# An antibody Fv against a DUF6922 protein

The target is a DUF6922 domain-containing protein from the Parcubacteria group, possibly just one domain of it.

Target sequence: MKRLPEIFRSILWSYDFEKCDPKTMKNTIITNTIAYGDLDHWRWIKSFYGVSEVQKTLNNISVSAIRPSAIKLANIMFKS

Starting antibody Fv: VH: QVQLQQSRAELARPGASVKMSCKASGYTFTRSVIQWVKQRPGQALEWIGYIMVLRGYTKNNQKFKDKATLTADKSSSTAYMQLSSLTSDDSAVYYCARLFSRDVYWGQGTTLTVSS VL: DIVLTQSPAILSVTPGDSVSLSCRASQSVETRLHWYQQRSHESPRLLITYATSRYSGIPSRFSGNGSGTDFTLNINSVETEDFGMYFCQQIHSPPLTFGGGTKLEIK

Predicted structure:
């Protein structure tokens, strides 16, 4: 079982981190990483979920929830 | 040990601005969320807003959007709140507090008195 | 905005009594609710995180339960140092609102 790295604790601050499961919380983790994360967070979700899954989540995110510049950068970073 | 040291009590005139500080130690400042809270004497806590220090993202209670400005200085590990256009209604104790999963650590508070 | 309604506003008890304090949210906050104690002229003190998790150093007479909209803080066998104000805060969505508080006072 893979657990979230401790670096995610700060961008998931409103969640009980001890109960966060990267498999069941994929969309939340990807969304918060794109919105609030740094390069270490971005590298981890790319490695763990893969480019295809990250891109699927990006296509389904409400644009009002994330700054347009963050979405634009993410589309560049996760382009296959 | 986590510590949040807030700046000294402030005395201000109506119409002025003040900038309060919240200096952090004992943890990685850039990977934290700092909330600011107002409490008038004998009253409940009012949430002002927070800053996610890493990227400087802020979210303010709409009630305070033109009143309070939240910033952070990573080099000094210090979060700031500026209150503008002061009135007597701004007289209160102001707290900063770190939100970090199961841990919420509070500063000691800064008392602001606005009087003519 | 999510409104947190605490009841009762005042709870008068004798040391040794067991009490329950209520916090009701206007919409679901899941388990993302914290409980604080505040004594006169002090900063809030974290008691319970995420509705049920007792914070480090908090006596076992304090416990929390609930999820969704209805939350309870229990104090089993109130001690003299327990008198003061109790607040809930939801951290589910901004604004991260507080309840109006319950004052626990000596009868």

The target's site centres on a loop running from Trp13 to Asp16, flanked by helical residues including Arg9, Ser10, Ile11, Phe17 and Lys19. Beside it lie Ala35 to Asp38, His41 and Arg67. Numbering is sequential along each chain and follows no antibody scheme.

The structures, and every judgment of whether an edit helps or harms binding, come from computation rather than measurement. Each design is built on and compared with the baseline, the best design so far.

## The heavy-chain loops and their light-chain neighbours

The first design makes heavy-chain Phe100→Gln in CDR-H3, where the ring packs against the target's Arg9 and Ser10. The modelled interface improves, and this becomes the baseline. Glutamine keeps both contacts, while light-chain Tyr50 gains a hydrogen bond to the backbone of target Ser14. A flexible polar side chain probably suits these polar neighbours better than a ring.

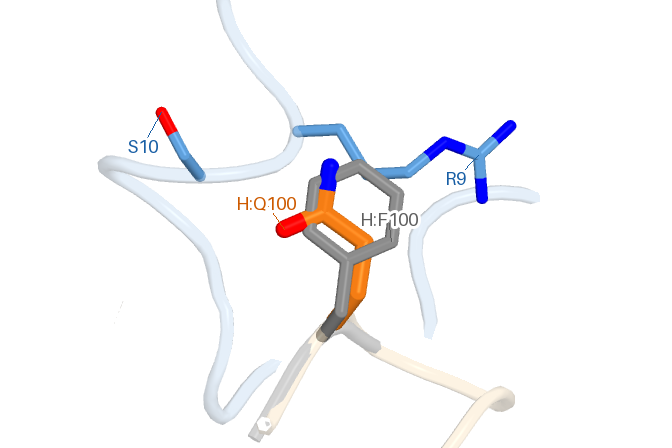
Heavy-chain Phe100→Gln beside target Arg9 and Ser10, with the old side chain gray, the new one orange and target residues blue. Throughout, dashed lines are the polar contacts of just the one model drawn; the text counts only contacts that most of the models share.

Next come heavy-chain Ser32→Arg and Leu54→Met with light-chain Ile91→Arg. The serine grazes target Ser10, the leucine rests on Gly37 and Asp38, and the isoleucine on Ser14. The design ranks far lower and yields no reliable pose. The long, charged arginines may be hard to accommodate, but no edit can be singled out.

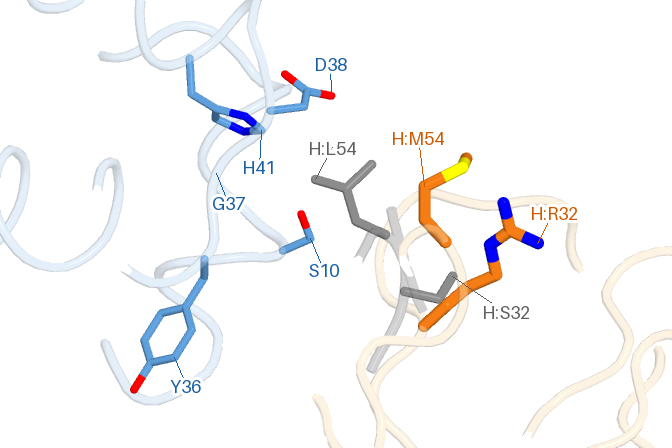
Heavy-chain Leu54→Met and Ser32→Arg with target Ser10, Gly37 and Asp38.

Heavy-chain Met52→Ile is paired with light-chain Arg32→Val. The methionine lies against target Ile11 and Tyr36, the arginine against Tyr15. The calculation strongly disfavors the pair and cannot place the antibody confidently. Both replacements are shorter and branch near the backbone, so either might fall short of its partners.

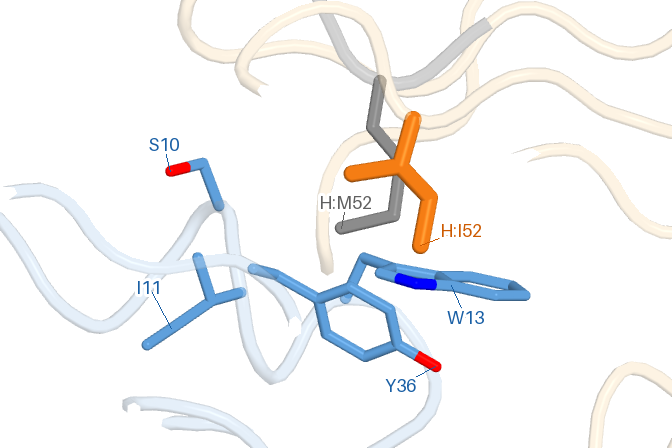
Heavy-chain Met52→Ile near target Ile11 and Tyr36.

Heavy-chain Arg102→Tyr replaces a residue that packs on target Asp16 and Glu18 and forms a salt bridge with Asp16, despite the nearby positive charge of Lys19. The predicted effect is strongly negative, with no dependable pose. Losing the charge pair is a plausible cause, though the ring may also fit poorly.

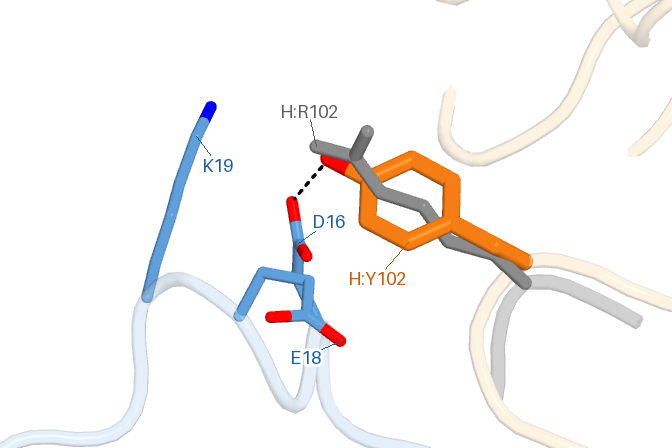
Heavy-chain Arg102→Tyr with target Asp16, Glu18 and Lys19.

In CDR-H2, heavy-chain Arg55→Asn changes a residue that hydrogen-bonds to the backbone of target Gly37 while sitting near the like-charged Arg67. This design underperforms in silico. Asparagine bonds to the Tyr36 backbone instead, and light-chain Arg32 picks up contact with Ser14. Arginine's reach apparently matters more than relief from repulsion.

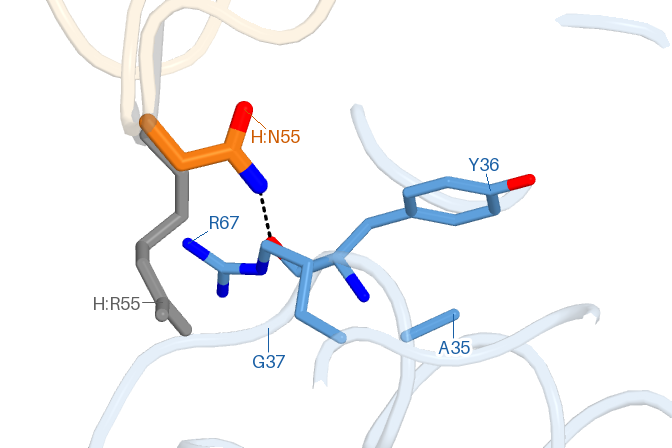
Heavy-chain Arg55→Asn near target Tyr36, Gly37 and Arg67.

## The flanks of the site and the Trp13 loop

Heavy-chain Arg31→Pro arrives with light-chain Tyr50→Phe. The arginine touches target Ile7 and forms salt bridges with Asp38 and Asp40. The tyrosine lies along Ser14 to Asp16 and hydrogen-bonds to the backbone of Trp13 to Tyr15. The design ranks higher, and both edits enter the baseline.

Proline only brushes target Ser10, and phenylalanine keeps the packing without the hydrogen bonds. Elsewhere, heavy-chain Tyr57 now packs on and hydrogen-bonds to target Arg67, and light-chain Arg32 bonds to Ser14, while contacts with Gly37 and Glu18 lapse. A small shift in pose may repay the lost bonds, but neither edit can take the credit alone.

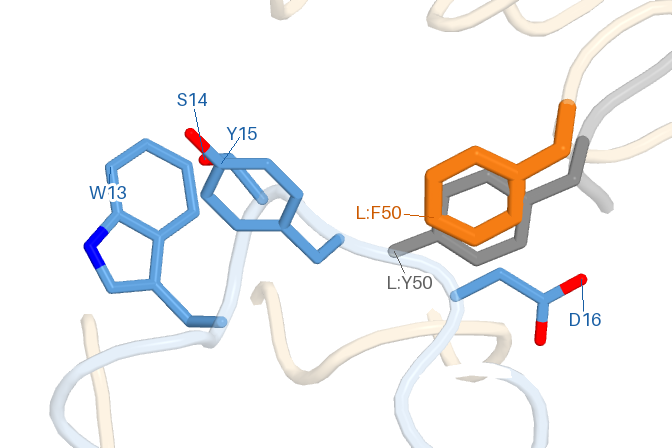
Light-chain Tyr50→Phe against target Trp13 to Asp16.

The next design combines heavy-chain Ser101→Gln with light-chain Arg32→Val. The serine makes a backbone-to-backbone hydrogen bond with target Trp13 and also bonds to the backbones of Tyr15 and Phe17. The arginine bonds to Ser14 and Tyr15. The modelled interface deteriorates sharply, leaving no trustworthy pose. Glutamine may crowd the loop, and valine cannot supply arginine's side-chain bonds.

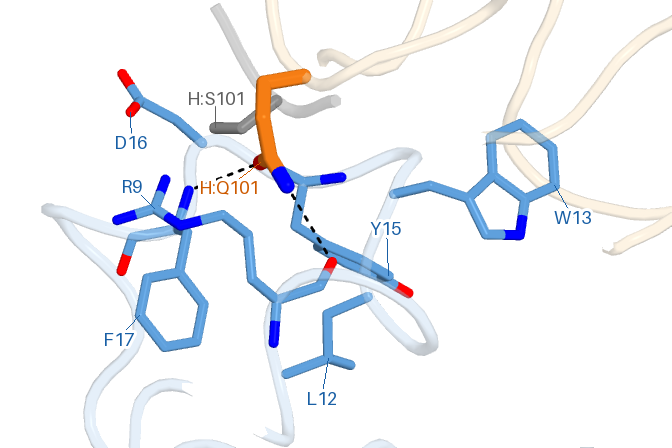
Heavy-chain Ser101→Gln among target Trp13, Tyr15 and Phe17.

Heavy-chain Val53→Leu alters a CDR-H2 residue with no lasting target contact. The ranking is essentially unchanged, and the baseline keeps valine. Leucine also stays clear of the target, and although heavy-chain Met52 loses touch with Ile11, this seems to cost little.

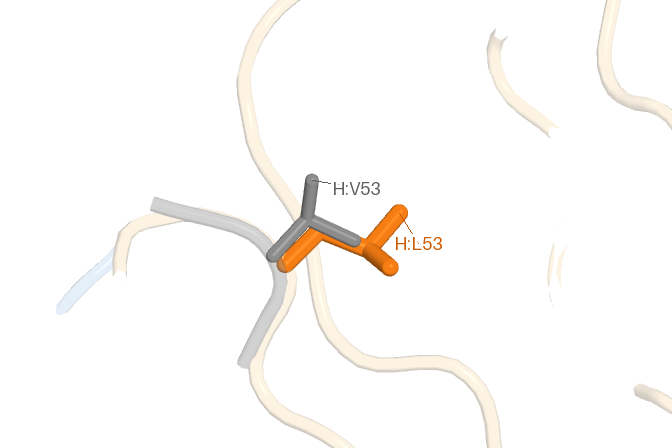
Heavy-chain Val53→Leu, with no target residue close enough to draw.

Heavy-chain Pro31→Glu joins light-chain Phe50→Tyr and Ile91→His. The proline skims target Ser10, the phenylalanine covers Ser14 to Asp16, and the isoleucine meets Ser14. The result falls far below the baseline. Histidine adds contact with target Trp13, but tyrosine packs only on Tyr15, and glutamate sits near the like-charged Glu6. Heavy-chain Arg55 also loses its bond to Gly37, and light-chain Arg32 its bond to Ser14. Repulsion and disturbed packing may both contribute.

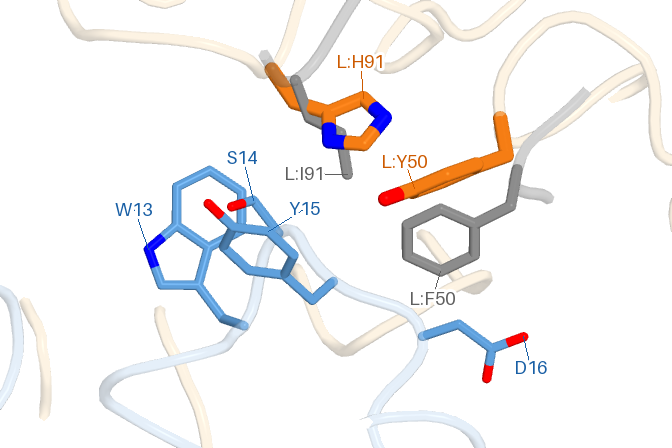
Light-chain Phe50→Tyr and Ile91→His with target Trp13 to Asp16.

Heavy-chain Ser101→Leu changes, on its own, the serine that bonds to the target backbone at Trp13, Tyr15 and Phe17. It underperforms badly in silico, with no convincing pose. Read alongside the glutamine design, this suggests a tight space that needs a small polar side chain.

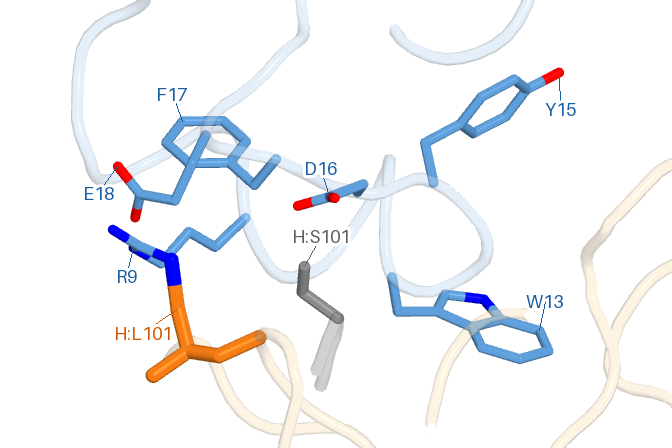
Heavy-chain Ser101→Leu among target Trp13, Tyr15 and Phe17.

Light-chain Phe50→Ile and Leu96→Tyr change residues that pack, respectively, on target Ser14 to Asp16 and on Trp13. The design is heavily disfavored, and its placement is uncertain. Isoleucine may lack the flat face that covers the loop, or tyrosine may crowd Trp13.

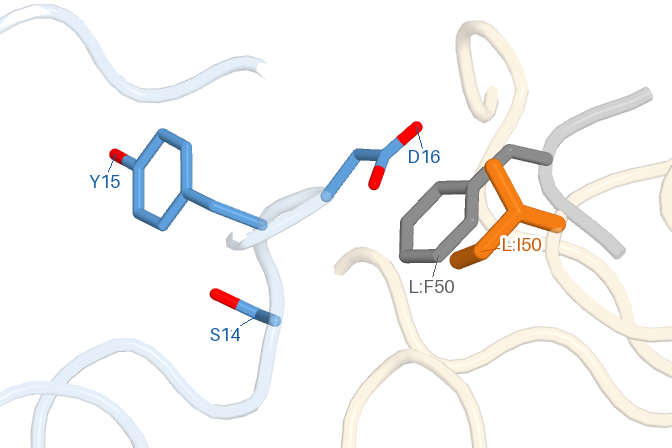
Light-chain Phe50→Ile beside target Ser14, Tyr15 and Asp16.

## CDR-H3 and the surrounding loops

Heavy-chain Leu54→Gln accompanies heavy-chain Arg102→Pro. The leucine lightly touches target Ser10, Tyr36, Asp38 and His41, and the arginine pairs with Asp16. The predicted effect is negative. Glutamine barely reaches Asp38, while proline packs on Arg9. Heavy-chain Ser101 gains a hydrogen bond to Arg9, but heavy-chain Gln100 loses that residue and Tyr57 loses Arg67. The new contacts seemingly fail to replace these and the salt bridge.

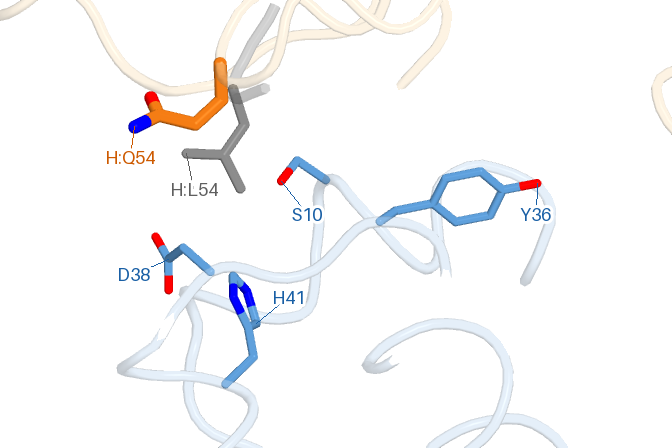
Heavy-chain Leu54→Gln near target Ser10, Tyr36, Asp38 and His41.

Heavy-chain Gln100→Asn and Arg102→Asp alter the residues that pack on target Arg9 and pair with Asp16, respectively. This design ranks lower. Asparagine still touches Arg9, and aspartate forms a new salt bridge with it. That bridge may be a poor substitute for the one to Asp16, or the shorter amide may carry the cost.

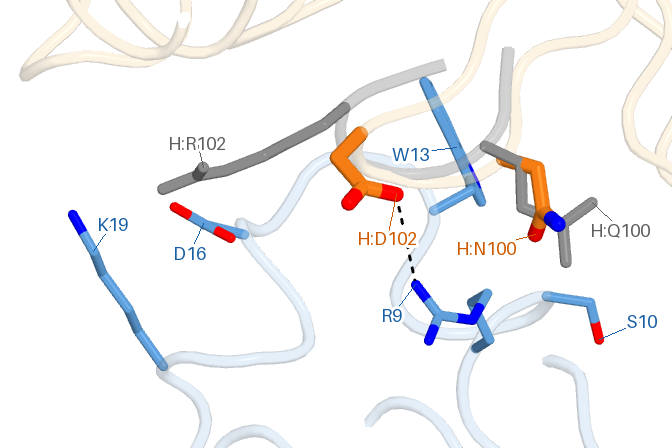
Heavy-chain Gln100→Asn and Arg102→Asp with target Arg9, Asp16 and Lys19.

In CDR-L3, light-chain His92→Tyr replaces a residue that has no steady hold on the target. The predicted effect is neutral, and the edit is not kept. Tyrosine finds no steady partner either, which likely explains the indifference.

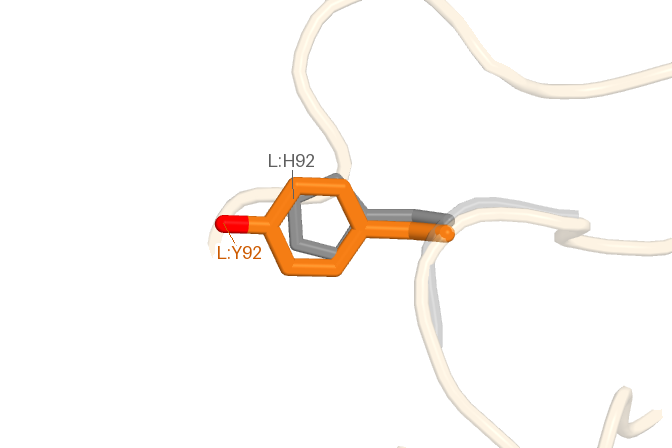
Light-chain His92→Tyr, with no target residue near enough to show.

Heavy-chain Pro31→Glu and Gln100→Gly come with light-chain Phe50→Tyr. The old residues respectively graze target Ser10, pack on Arg9 and cover Ser14 to Asp16. The modelled interface deteriorates greatly. Tyrosine regains backbone bonds to target Trp13 and Tyr15, but glutamate only grazes Ser10 and glycine gives up Arg9. Heavy-chain Ser101 loses its bond to Trp13, and Tyr57 its bond to Arg67. Glycine may loosen CDR-H3, although the other two edits also appeared together in an earlier low-ranking design.

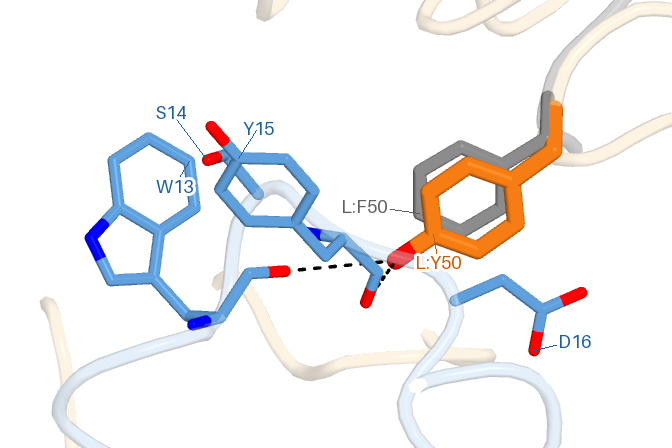
Light-chain Phe50→Tyr along target Trp13 to Asp16.

Another design combines heavy-chain Pro31→Ala and Arg102→Leu with light-chain Leu96→Phe. These positions respectively skim target Ser10, pair with Asp16 and pack on Trp13. It ranks far lower, and no pose is well supported. The missing salt bridge and a bulkier neighbour for Trp13 are both plausible causes.

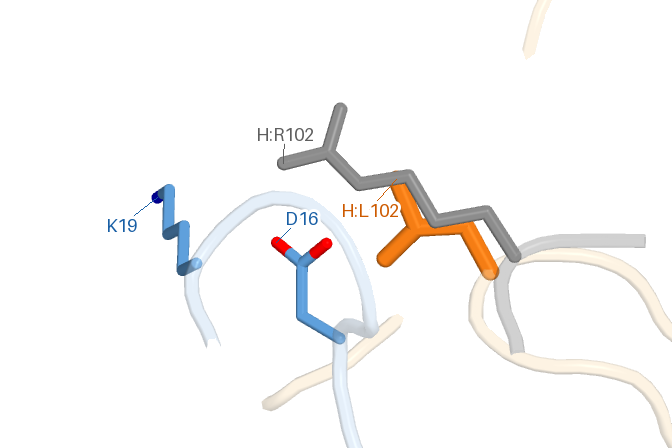
Heavy-chain Arg102→Leu near target Asp16 and Lys19.

Heavy-chain Pro31→Arg and light-chain Phe50→Tyr restore two starting residues, alongside heavy-chain Gln100→Asn. In the baseline, proline grazes target Ser10, phenylalanine covers Ser14 to Asp16, and glutamine meets Arg9. The calculation disfavors the combination. The salt bridges to target Asp38 and Asp40 return, as do tyrosine's bonds to Trp13 and Tyr15, and asparagine keeps Arg9. However, heavy-chain Tyr57 and light-chain Arg32 lose their hydrogen bonds, so the restored contacts may come at the expense of fit elsewhere.

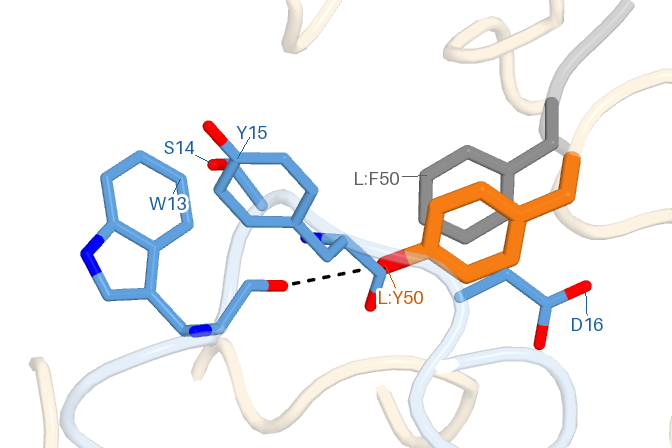
Light-chain Phe50→Tyr beside target Trp13 to Asp16.

## CDR-H2 and the base of CDR-H3

Heavy-chain Val53→Leu, Tyr57→Phe and Val104→Ile are made together. Neither valine steadily touches the target, while the tyrosine packs on Tyr36 and Arg67 and hydrogen-bonds to Arg67. The design outperforms the baseline in silico and replaces it. Phenylalanine keeps the packing without the hydrogen bond, and the other two stay off the target. Heavy-chain Arg102 packs less against Asp16 but retains the salt bridge. These contacts do not explain the gain. Val53→Leu was neutral alone, which points tentatively to the other edits or the combination.

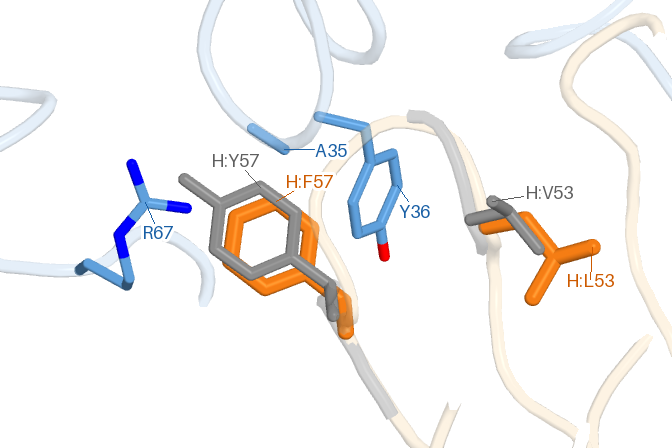
Heavy-chain Tyr57→Phe and Val53→Leu with target Ala35, Tyr36 and Arg67.

## What this target wants from a binder

The best design carries heavy-chain Arg31→Pro, Val53→Leu, Tyr57→Phe, Phe100→Gln and Val104→Ile, plus light-chain Tyr50→Phe. It ranks far above the start, with moderate confidence in its predicted interface.

Final sequence: VH: QVQLQQSRAELARPGASVKMSCKASGYTFTPSVIQWVKQRPGQALEWIGYIMLLRGFTKNNQKFKDKATLTADKSSSTAYMQLSSLTSDDSAVYYCARLQSRDIYWGQGTTLTVSS VL: DIVLTQSPAILSVTPGDSVSLSCRASQSVETRLHWYQQRSHESPRLLITFATSRYSGIPSRFSGNGSGTDFTLNINSVETEDFGMYFCQQIHSPPLTFGGGTKLEIK

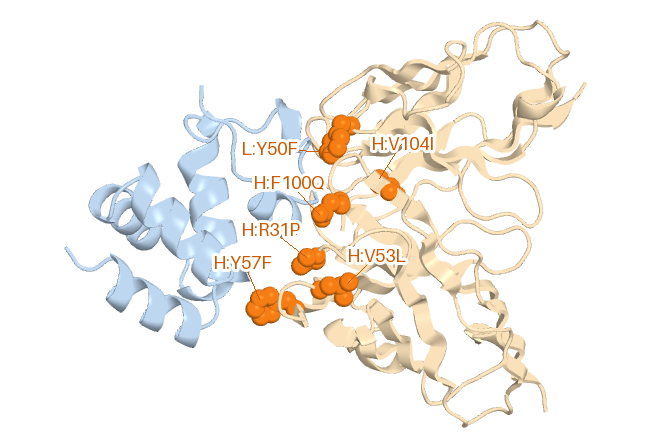
The final complex, with the target pale blue, the binder pale orange and side chains that differ from the start as orange spheres.

The predictions favor a close fit to the target's Trp13 loop. In the heavy chain, that means a small polar Ser101 against the backbone, a positive Arg102 for Asp16, and a flexible polar Gln100 beside Arg9. A long Arg55 is also preferred, reaching target Gly37. Each of these has support from a single-edit design.

Less directly, the predictions favor heavy-chain Pro31, light-chain Arg32 bonding to target Ser14 and Tyr15, and phenylalanines at light-chain 50, over the loop, and heavy-chain 57, against Tyr36 and Arg67. Heavy-chain Met52 packs on target Ile11 and Tyr36. Target Trp13 stays surrounded by heavy-chain Val33, Tyr50 and Leu99, none of them varied, and by light-chain Leu96.

The calculations argue against enlarging heavy-chain Ser101 or replacing heavy-chain Arg55 or Arg102. Glutamate at heavy-chain 31, valine at light-chain 32, replacements for light-chain Ile91 and rings at light-chain 96 appear only in low-ranking combinations, so they merit caution. Salt bridges and hydrogen bonds are not automatic gains here: the favored design gives up several while keeping its packing around the loop.